Mutations in an antibody Fv designed against a bacterial relaxase domain

The target is a bacterial protein containing a relaxase/mobilization nuclease domain. The site is a largely acidic surface of helices and loops with several exposed hydrophobic side chains.

Target sequence: MAYVKMKAIKATVKKVMDYILQEEKVGAKNLVYGHEVTPEFADLEFEMTIENSKRAKGDYSKVGGKENLAYHLIQSFNLKDKVSPELAHEIGKKLAEQFTKGDYEFVVSTHTDTDHLHNHIVINAYSHKT

Starting Fv: VH: QVQLVQSGAEVKKPGSSVKVSCKASGGNMKFGLYSWVRQAPGQGLEWMGGIFLYRKATNYAQKFQGRVTITADESTSTAYMELSSLRSEDTAVYYCARTNPGPYRRNPEDVWGQGTMVTVSS VL: QSVLTQPPSVSGAPGQRVTISCTGGNSNSGYRDYVHWYQQLPGAAPKLLIYGKKRRFSGVPDRFSGSQSGTSASLAITGLQADDEADYYCQSMEGRDARLFFGGGTQLTVL

In silico complex, binder last:
Amino acid sequence: MAYVKMKAIKATVKKVMDYILQEEKVGAKNLVYGHEVTPEFADLEFEMTIENSKRAKGDYSKVGGKENLAYHLIQSFNLKDKVSPELAHEIGKKLAEQFTKGDYEFVVSTHTDTDHLHNHIVINAYSHKT
Amino acid sequence: QVQLVQSGAEVKKPGSSVKVSCKASGGNMKFGLYSWVRQAPGQGLEWMGGIFLYRKATNYAQKFQGRVTITADESTSTAYMELSSLRSEDTAVYYCARTNPGPYRRNPEDVWGQGTMVTVSS
Amino acid sequence: QSVLTQPPSVSGAPGQRVTISCTGGNSNSGYRDYVHWYQQLPGAAPKLLIYGKKRRFSGVPDRFSGSQSGTSASLAITGLQADDEADYYCQSMEGRDARLFFGGGTQLTVL
């Protein structure tokens, strides 16, 4: 049974993105997916989307500091479930799609560096469609 | 949309330096890759270097390493290119351009300044 | 330093199809398969046509298309028009800090 934990990101999307995309953690399979973003540039693309969304609503305040910029979901798989990395990755993509309804940018990274598979899902707090 | 306005044409002597400005309006300079591209008469495009403020990165083409300096001032939304030790071969139109720093397709940007003619003659 | 090789010129008749090749580019530093295409009309600054291998920039008609396989990229122009007479440049990038490389350019003549 997968366990899901969620954290809000208020200060630096870059640090979370750098962590979840670490080559050592994703391994040779490189199971990384971006919805409406290129994963290697997702920190930049999230910040552009946040700025654009704020300006469309007449908000010219600077991005960051006090508002949520993104949400970080960690989906952990039990060893007993015998889930392959590829299946875990697809499950993570489905969770992100169901959570966002496709209206928010996100990245899914499947970490295979330990016995327990983990999906890291980072979701923009601002919609690219508004 | 972002617009780029460059400083005016210059006539320079060999051995001197030139500093070309590129003022951006409409947009956040932080998210753009600001490149300097020159074109000698009848020749192709030649990338000189660029500045990517979001990554705090400045890169130069090997040919210009040591002679070119690219900077930006976010408070004035202005990028600068300085080319030193000028030679007659540096006679060209110098463009600044703002593009997306990666292959991402949402909100792609392609904005070029009008070009700055730099003529190097004795 | 990466070298992008383009033919110096190509030609076609109105209504025809032409292709412009772009070969080379060598990087052992990672993912680098995104080629952009630019059009430069006489006396004008370059304009983006194709980005990220095959995506058309805003306002670019679908008779312009890009493709890429390995170290080779191609720009195809169908339904050739007199206004397509221009210089065409491929451009690649290296790394997240965006080092850029232009091809030597291809002069398209519409006969």

All structures and binding outcomes here come from prediction, and none from measurement. Numbering is sequential along each chain. Antibody residues are marked VH or VL, and the baseline is the best design so far, initially the starting Fv.

The first design, VH R55→E, replaces a CDR-H2 arginine that forms a salt bridge with target D43 and a hydrogen bond to the E40 backbone. Should this mutation be made, recognition is predicted to deteriorate sharply. No reliable pose emerges, probably because glutamate is repelled by the neighbouring acids.

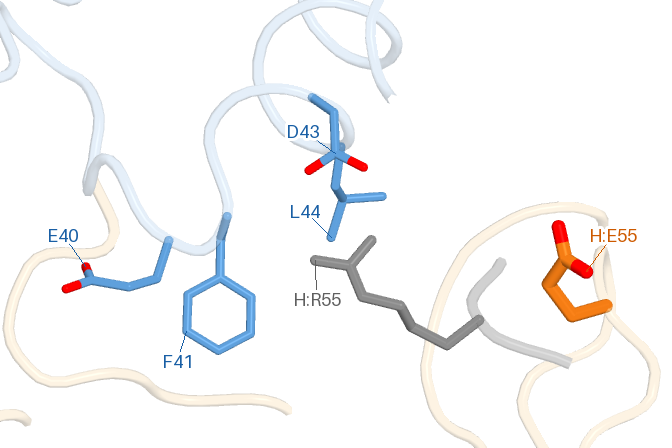
VH R55→E laid onto the baseline pose near target E40, F41, D43 and L44, with the old side chain gray, the new one orange and target residues blue. The close-ups each come from a single predicted structure, whose polar contacts are dashed; a bond that most other predictions lack is treated as absent in the text.

VL R96→K alters a CDR-L3 residue that pairs with target D18 and bonds to the E40 backbone. Checked in silico, it looks about level with the baseline and is not kept. The lysine holds no steady contact, and VH P103 leaves target F41, suggesting that these contacts are dispensable here.

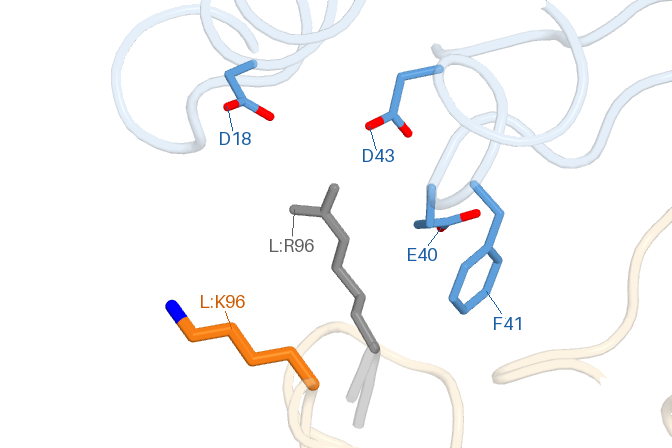
VL R96→K with target D18, E40, F41 and D43.

VH F52→N removes a CDR-H2 ring resting on target L44. The variant's predicted affinity sinks far below the baseline. Asparagine finds no lasting partner, the pose shifts, and the salt bridge from VH K30 to target E47 is lost. A small polar group is probably a poor cover for leucine.

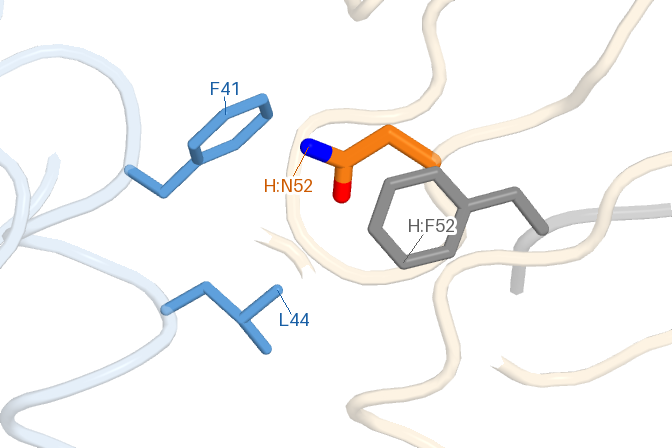
VH F52→N with target F41 and L44.

VH K30→S removes the CDR-H1 lysine paired with target E47. In this variant, the modelled interaction is greatly weakened. Serine only grazes target E51 and R55, and presumably lacks the reach and charge to hold E47.

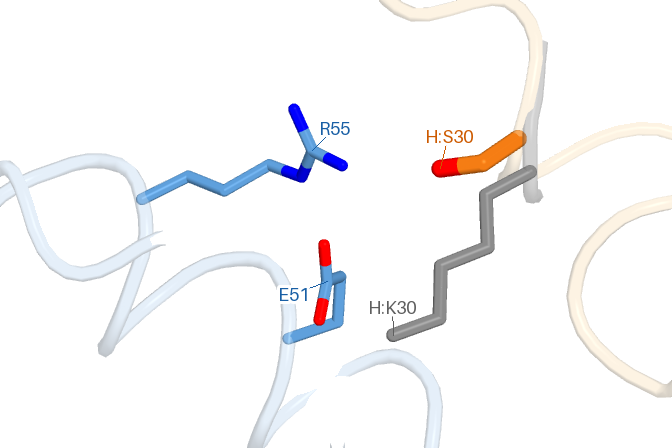
VH K30→S near target E51 and R55, with the old binder laid onto the new pose.

VH P101→Y replaces a CDR-H3 proline in light contact with target F41 and L44. With this mutation, recognition is expected to deteriorate greatly. Tyrosine makes no steady contact, while VH P103, Y104 and R106 lose their packing on target F41, E45 and E36, respectively. The proline may help set the loop's shape.

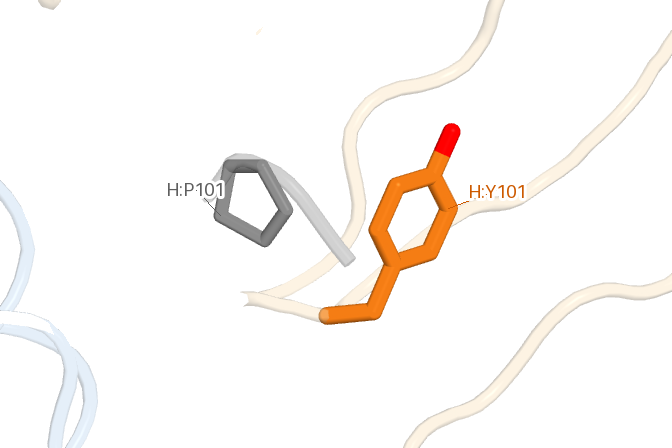
VH P101→Y, with the old binder laid onto the new pose and no target residue close enough to draw.

VH R55→Q puts a neutral amide in place of the arginine bonded to target E40 and D43. Computationally, this looks like a major downgrade. The Fv adopts a different pose, with glutamine against target L44 and bonded to its backbone. Avoiding a negative charge therefore seems insufficient at this position.

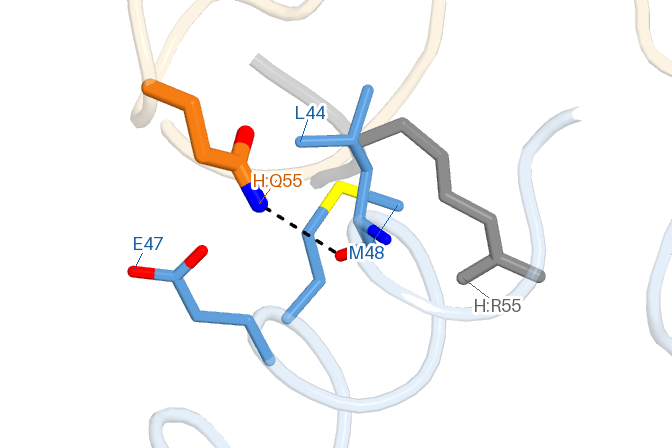
VH R55→Q near target L44, E47 and M48, with the old binder laid onto the new pose.

VH R55→T/Y104→S replaces the same arginine and a CDR-H3 tyrosine lying against target E45. Predicted affinity falls far below the baseline. In a different pose, threonine skims target E45, T49, N52 and E105, and serine brushes V32. Both side chains shrink and may lose their hold, but their effects cannot be separated.

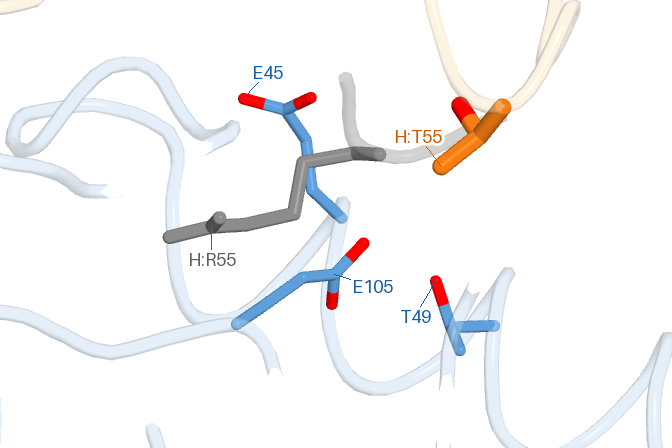
VH R55→T near target E45, T49 and E105, with the old binder laid onto the new pose.

VH Y54→F/VL R96→K changes the arginine at target D18 and E40, along with a CDR-H2 tyrosine that bonds to D43 and packs on D43, L44 and E47. The modelled interaction is severely weakened, and no dependable pose is found. Since the VL mutation alone is about neutral, the missing tyrosine hydroxyl is the likelier cause, although a joint effect remains possible.

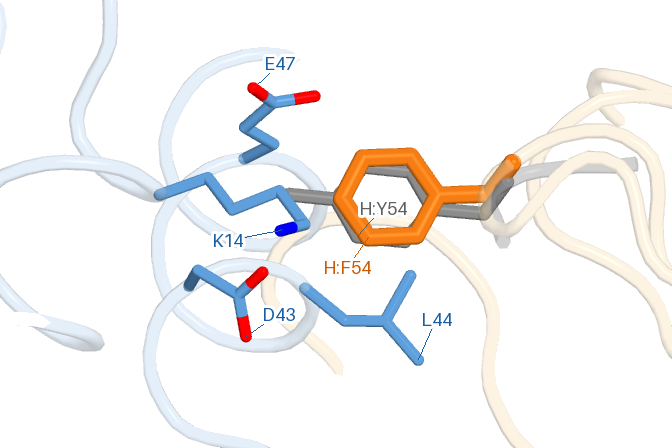
VH Y54→F laid onto the baseline pose near target K14, D43, L44 and E47.

VH P101→L revisits the proline at the edge of target F41 and L44. Should leucine be introduced, recognition is predicted to deteriorate, though less than with tyrosine. Leucine does pack on F41, but VH P103 moves from target F41 to T38, and VH R105 replaces VH Y104 against target E45. Proline's backbone restraint may again matter more than added bulk.

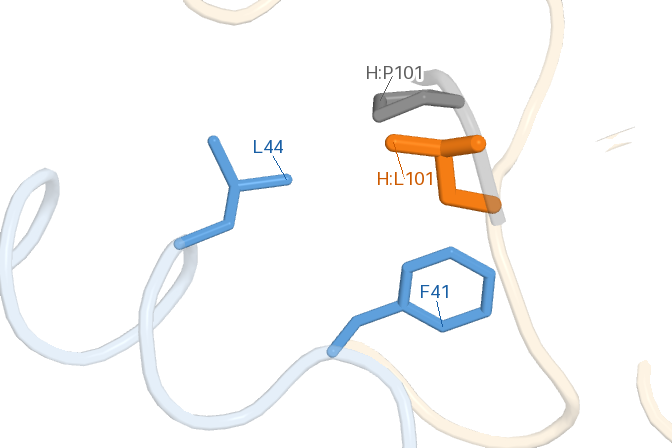
VH P101→L with target F41 and L44.

VH N28→K replaces a CDR-H1 asparagine hydrogen-bonded to target E51. In silico, it looks like a large step down. Lysine forms a salt bridge with E51, yet the pose shifts and VH Y104 gives up target E45 to VH R105. The contacts do not clearly explain so large a loss.

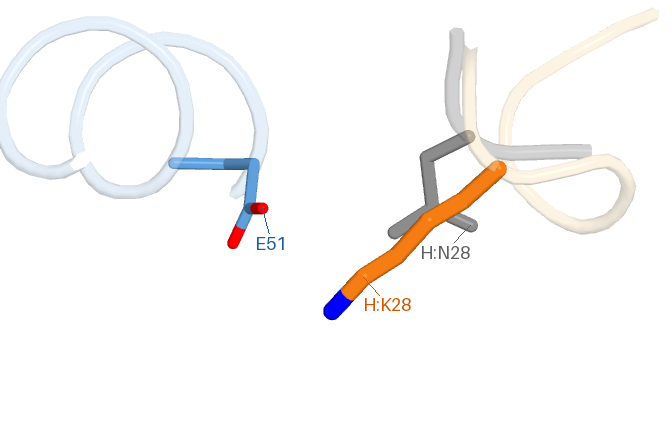
VH N28→K with target E51.

VH G32→Y/F52→M changes a CDR-H1 glycine with no steady contact and the phenylalanine on target L44. Predicted affinity rises above the baseline, and both mutations are carried forward. Tyrosine packs on target M48, and methionine reaches F41 as well as L44. VH P103 and Y104 trade target F41 and E45 for T38, while VH R105 bonds to the E45 backbone. Fuller coverage of the hydrophobic patch is a plausible reason, but neither mutation is tested alone.

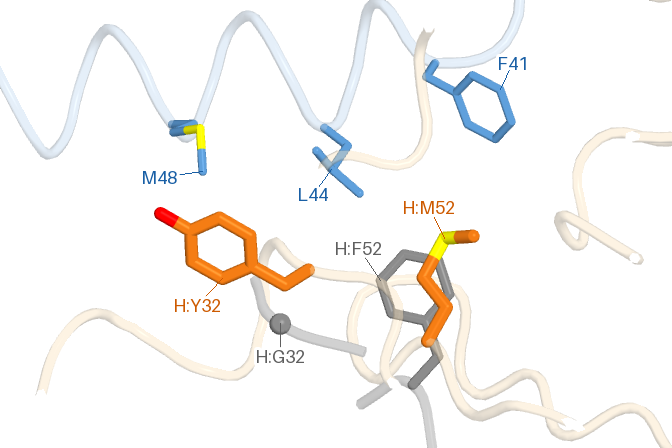
VH G32→Y/F52→M with target F41, L44 and M48.

On this new baseline, VH R55→Y replaces the arginine linked to target D43 and the E40 backbone. The modelled interaction is strengthened, and this design becomes the baseline. Tyrosine packs on target F41, D43 and L44 and donates a hydrogen bond to D43. VL R96 gains F41, although it nears the like charge of target K14, and some CDR-H3 contacts are lost. Arginine and tyrosine are both large and able to bond to D43, which may matter more than positive charge, and the ring adds hydrophobic contact.

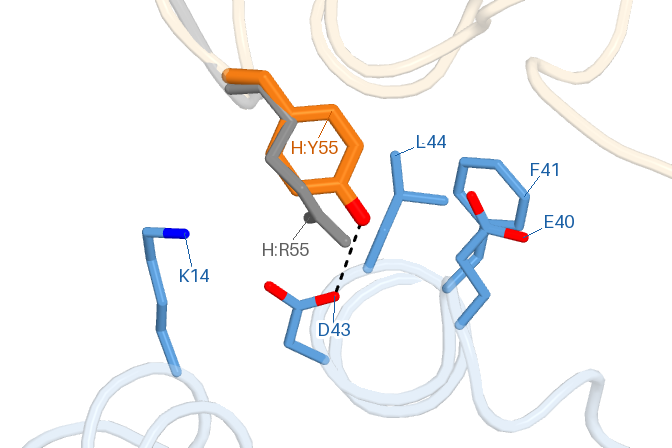
VH R55→Y with target K14, E40, F41, D43 and L44.

VH Y55→E removes that ring from target F41, D43 and L44. With this mutation, recognition is expected to deteriorate steeply. As with the earlier glutamate, no reliable pose is obtained, consistent with repulsion from target E40 and D43 and lost packing.

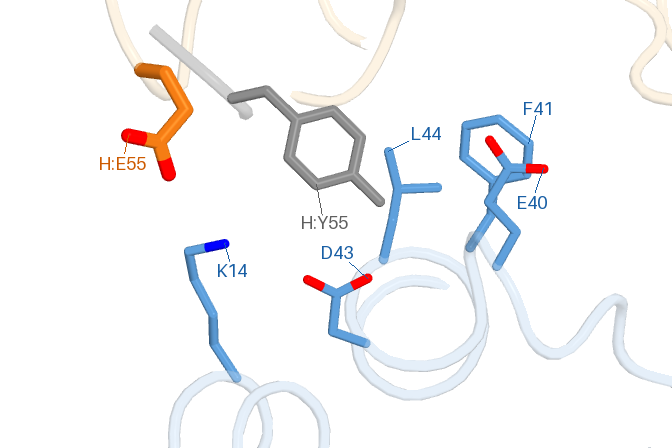
VH Y55→E laid onto the baseline pose near target K14, E40, F41, D43 and L44.

VH Y54→V/R106→N alters two well-connected residues. The tyrosine packs on target D43, L44 and E47 and bonds to E47 and the D43 backbone. The CDR-H3 arginine pairs with target E105, lies against H128 and bonds to T49 and the E36 backbone. Computationally, the pair looks like a severe downgrade. The Fv cannot be placed with confidence. The shorter side chains probably cannot sustain these contacts, though either mutation could be responsible.

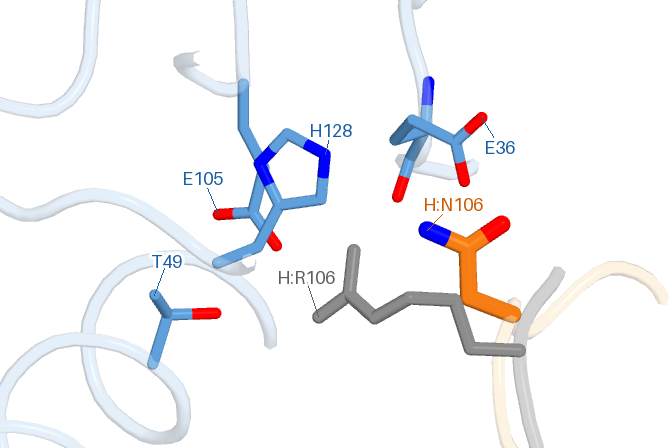
VH R106→N laid onto the baseline pose near target E36, T49, E105 and H128.

The best design overall is VH G32→Y/F52→M/R55→Y. It is predicted to bind far better than the starting Fv, with a confidently modelled interface.

Final Fv: VH: QVQLVQSGAEVKKPGSSVKVSCKASGGNMKFYLYSWVRQAPGQGLEWMGGIMLYYKATNYAQKFQGRVTITADESTSTAYMELSSLRSEDTAVYYCARTNPGPYRRNPEDVWGQGTMVTVSS VL: QSVLTQPPSVSGAPGQRVTISCTGGNSNSGYRDYVHWYQQLPGAAPKLLIYGKKRRFSGVPDRFSGSQSGTSASLAITGLQADDEADYYCQSMEGRDARLFFGGGTQLTVL

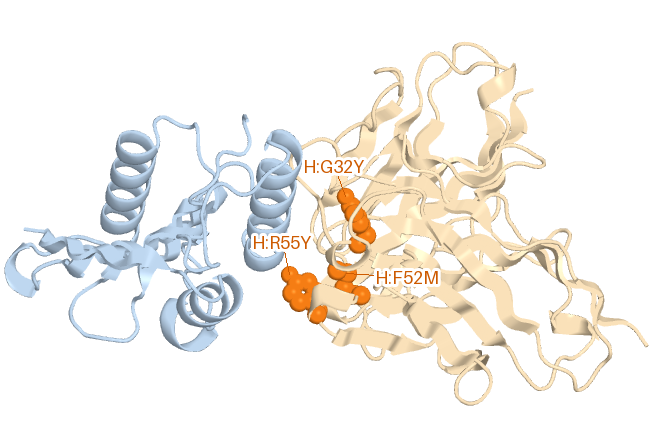
The final complex, with the target pale blue, the Fv pale orange and side chains that differ from the start as orange spheres.

The predictions favor covering target F41, L44 and M48 with aromatic or other hydrophobic side chains while hydrogen-bonding to the surrounding acids. VH F31 and Y32 cover M48, and tyrosines at VH 54 and 55 combine packing on L44 with bonds to target D43 and E47. VH 52 appears to need a hydrophobic residue, although its methionine is not among the main final contacts. In CDR-H3, proline is preferred at VH 101, and VH R105 and R106 hold the target backbone around E36, with R106 also pairing with target E105. VH N28 and K30 are best retained, while VL 96 tolerates lysine in the starting design. The models disfavor acidic or smaller polar residues at VH 55, probably loss of the VH Y54 hydroxyl, and reliance on an added salt bridge as a sign of improvement.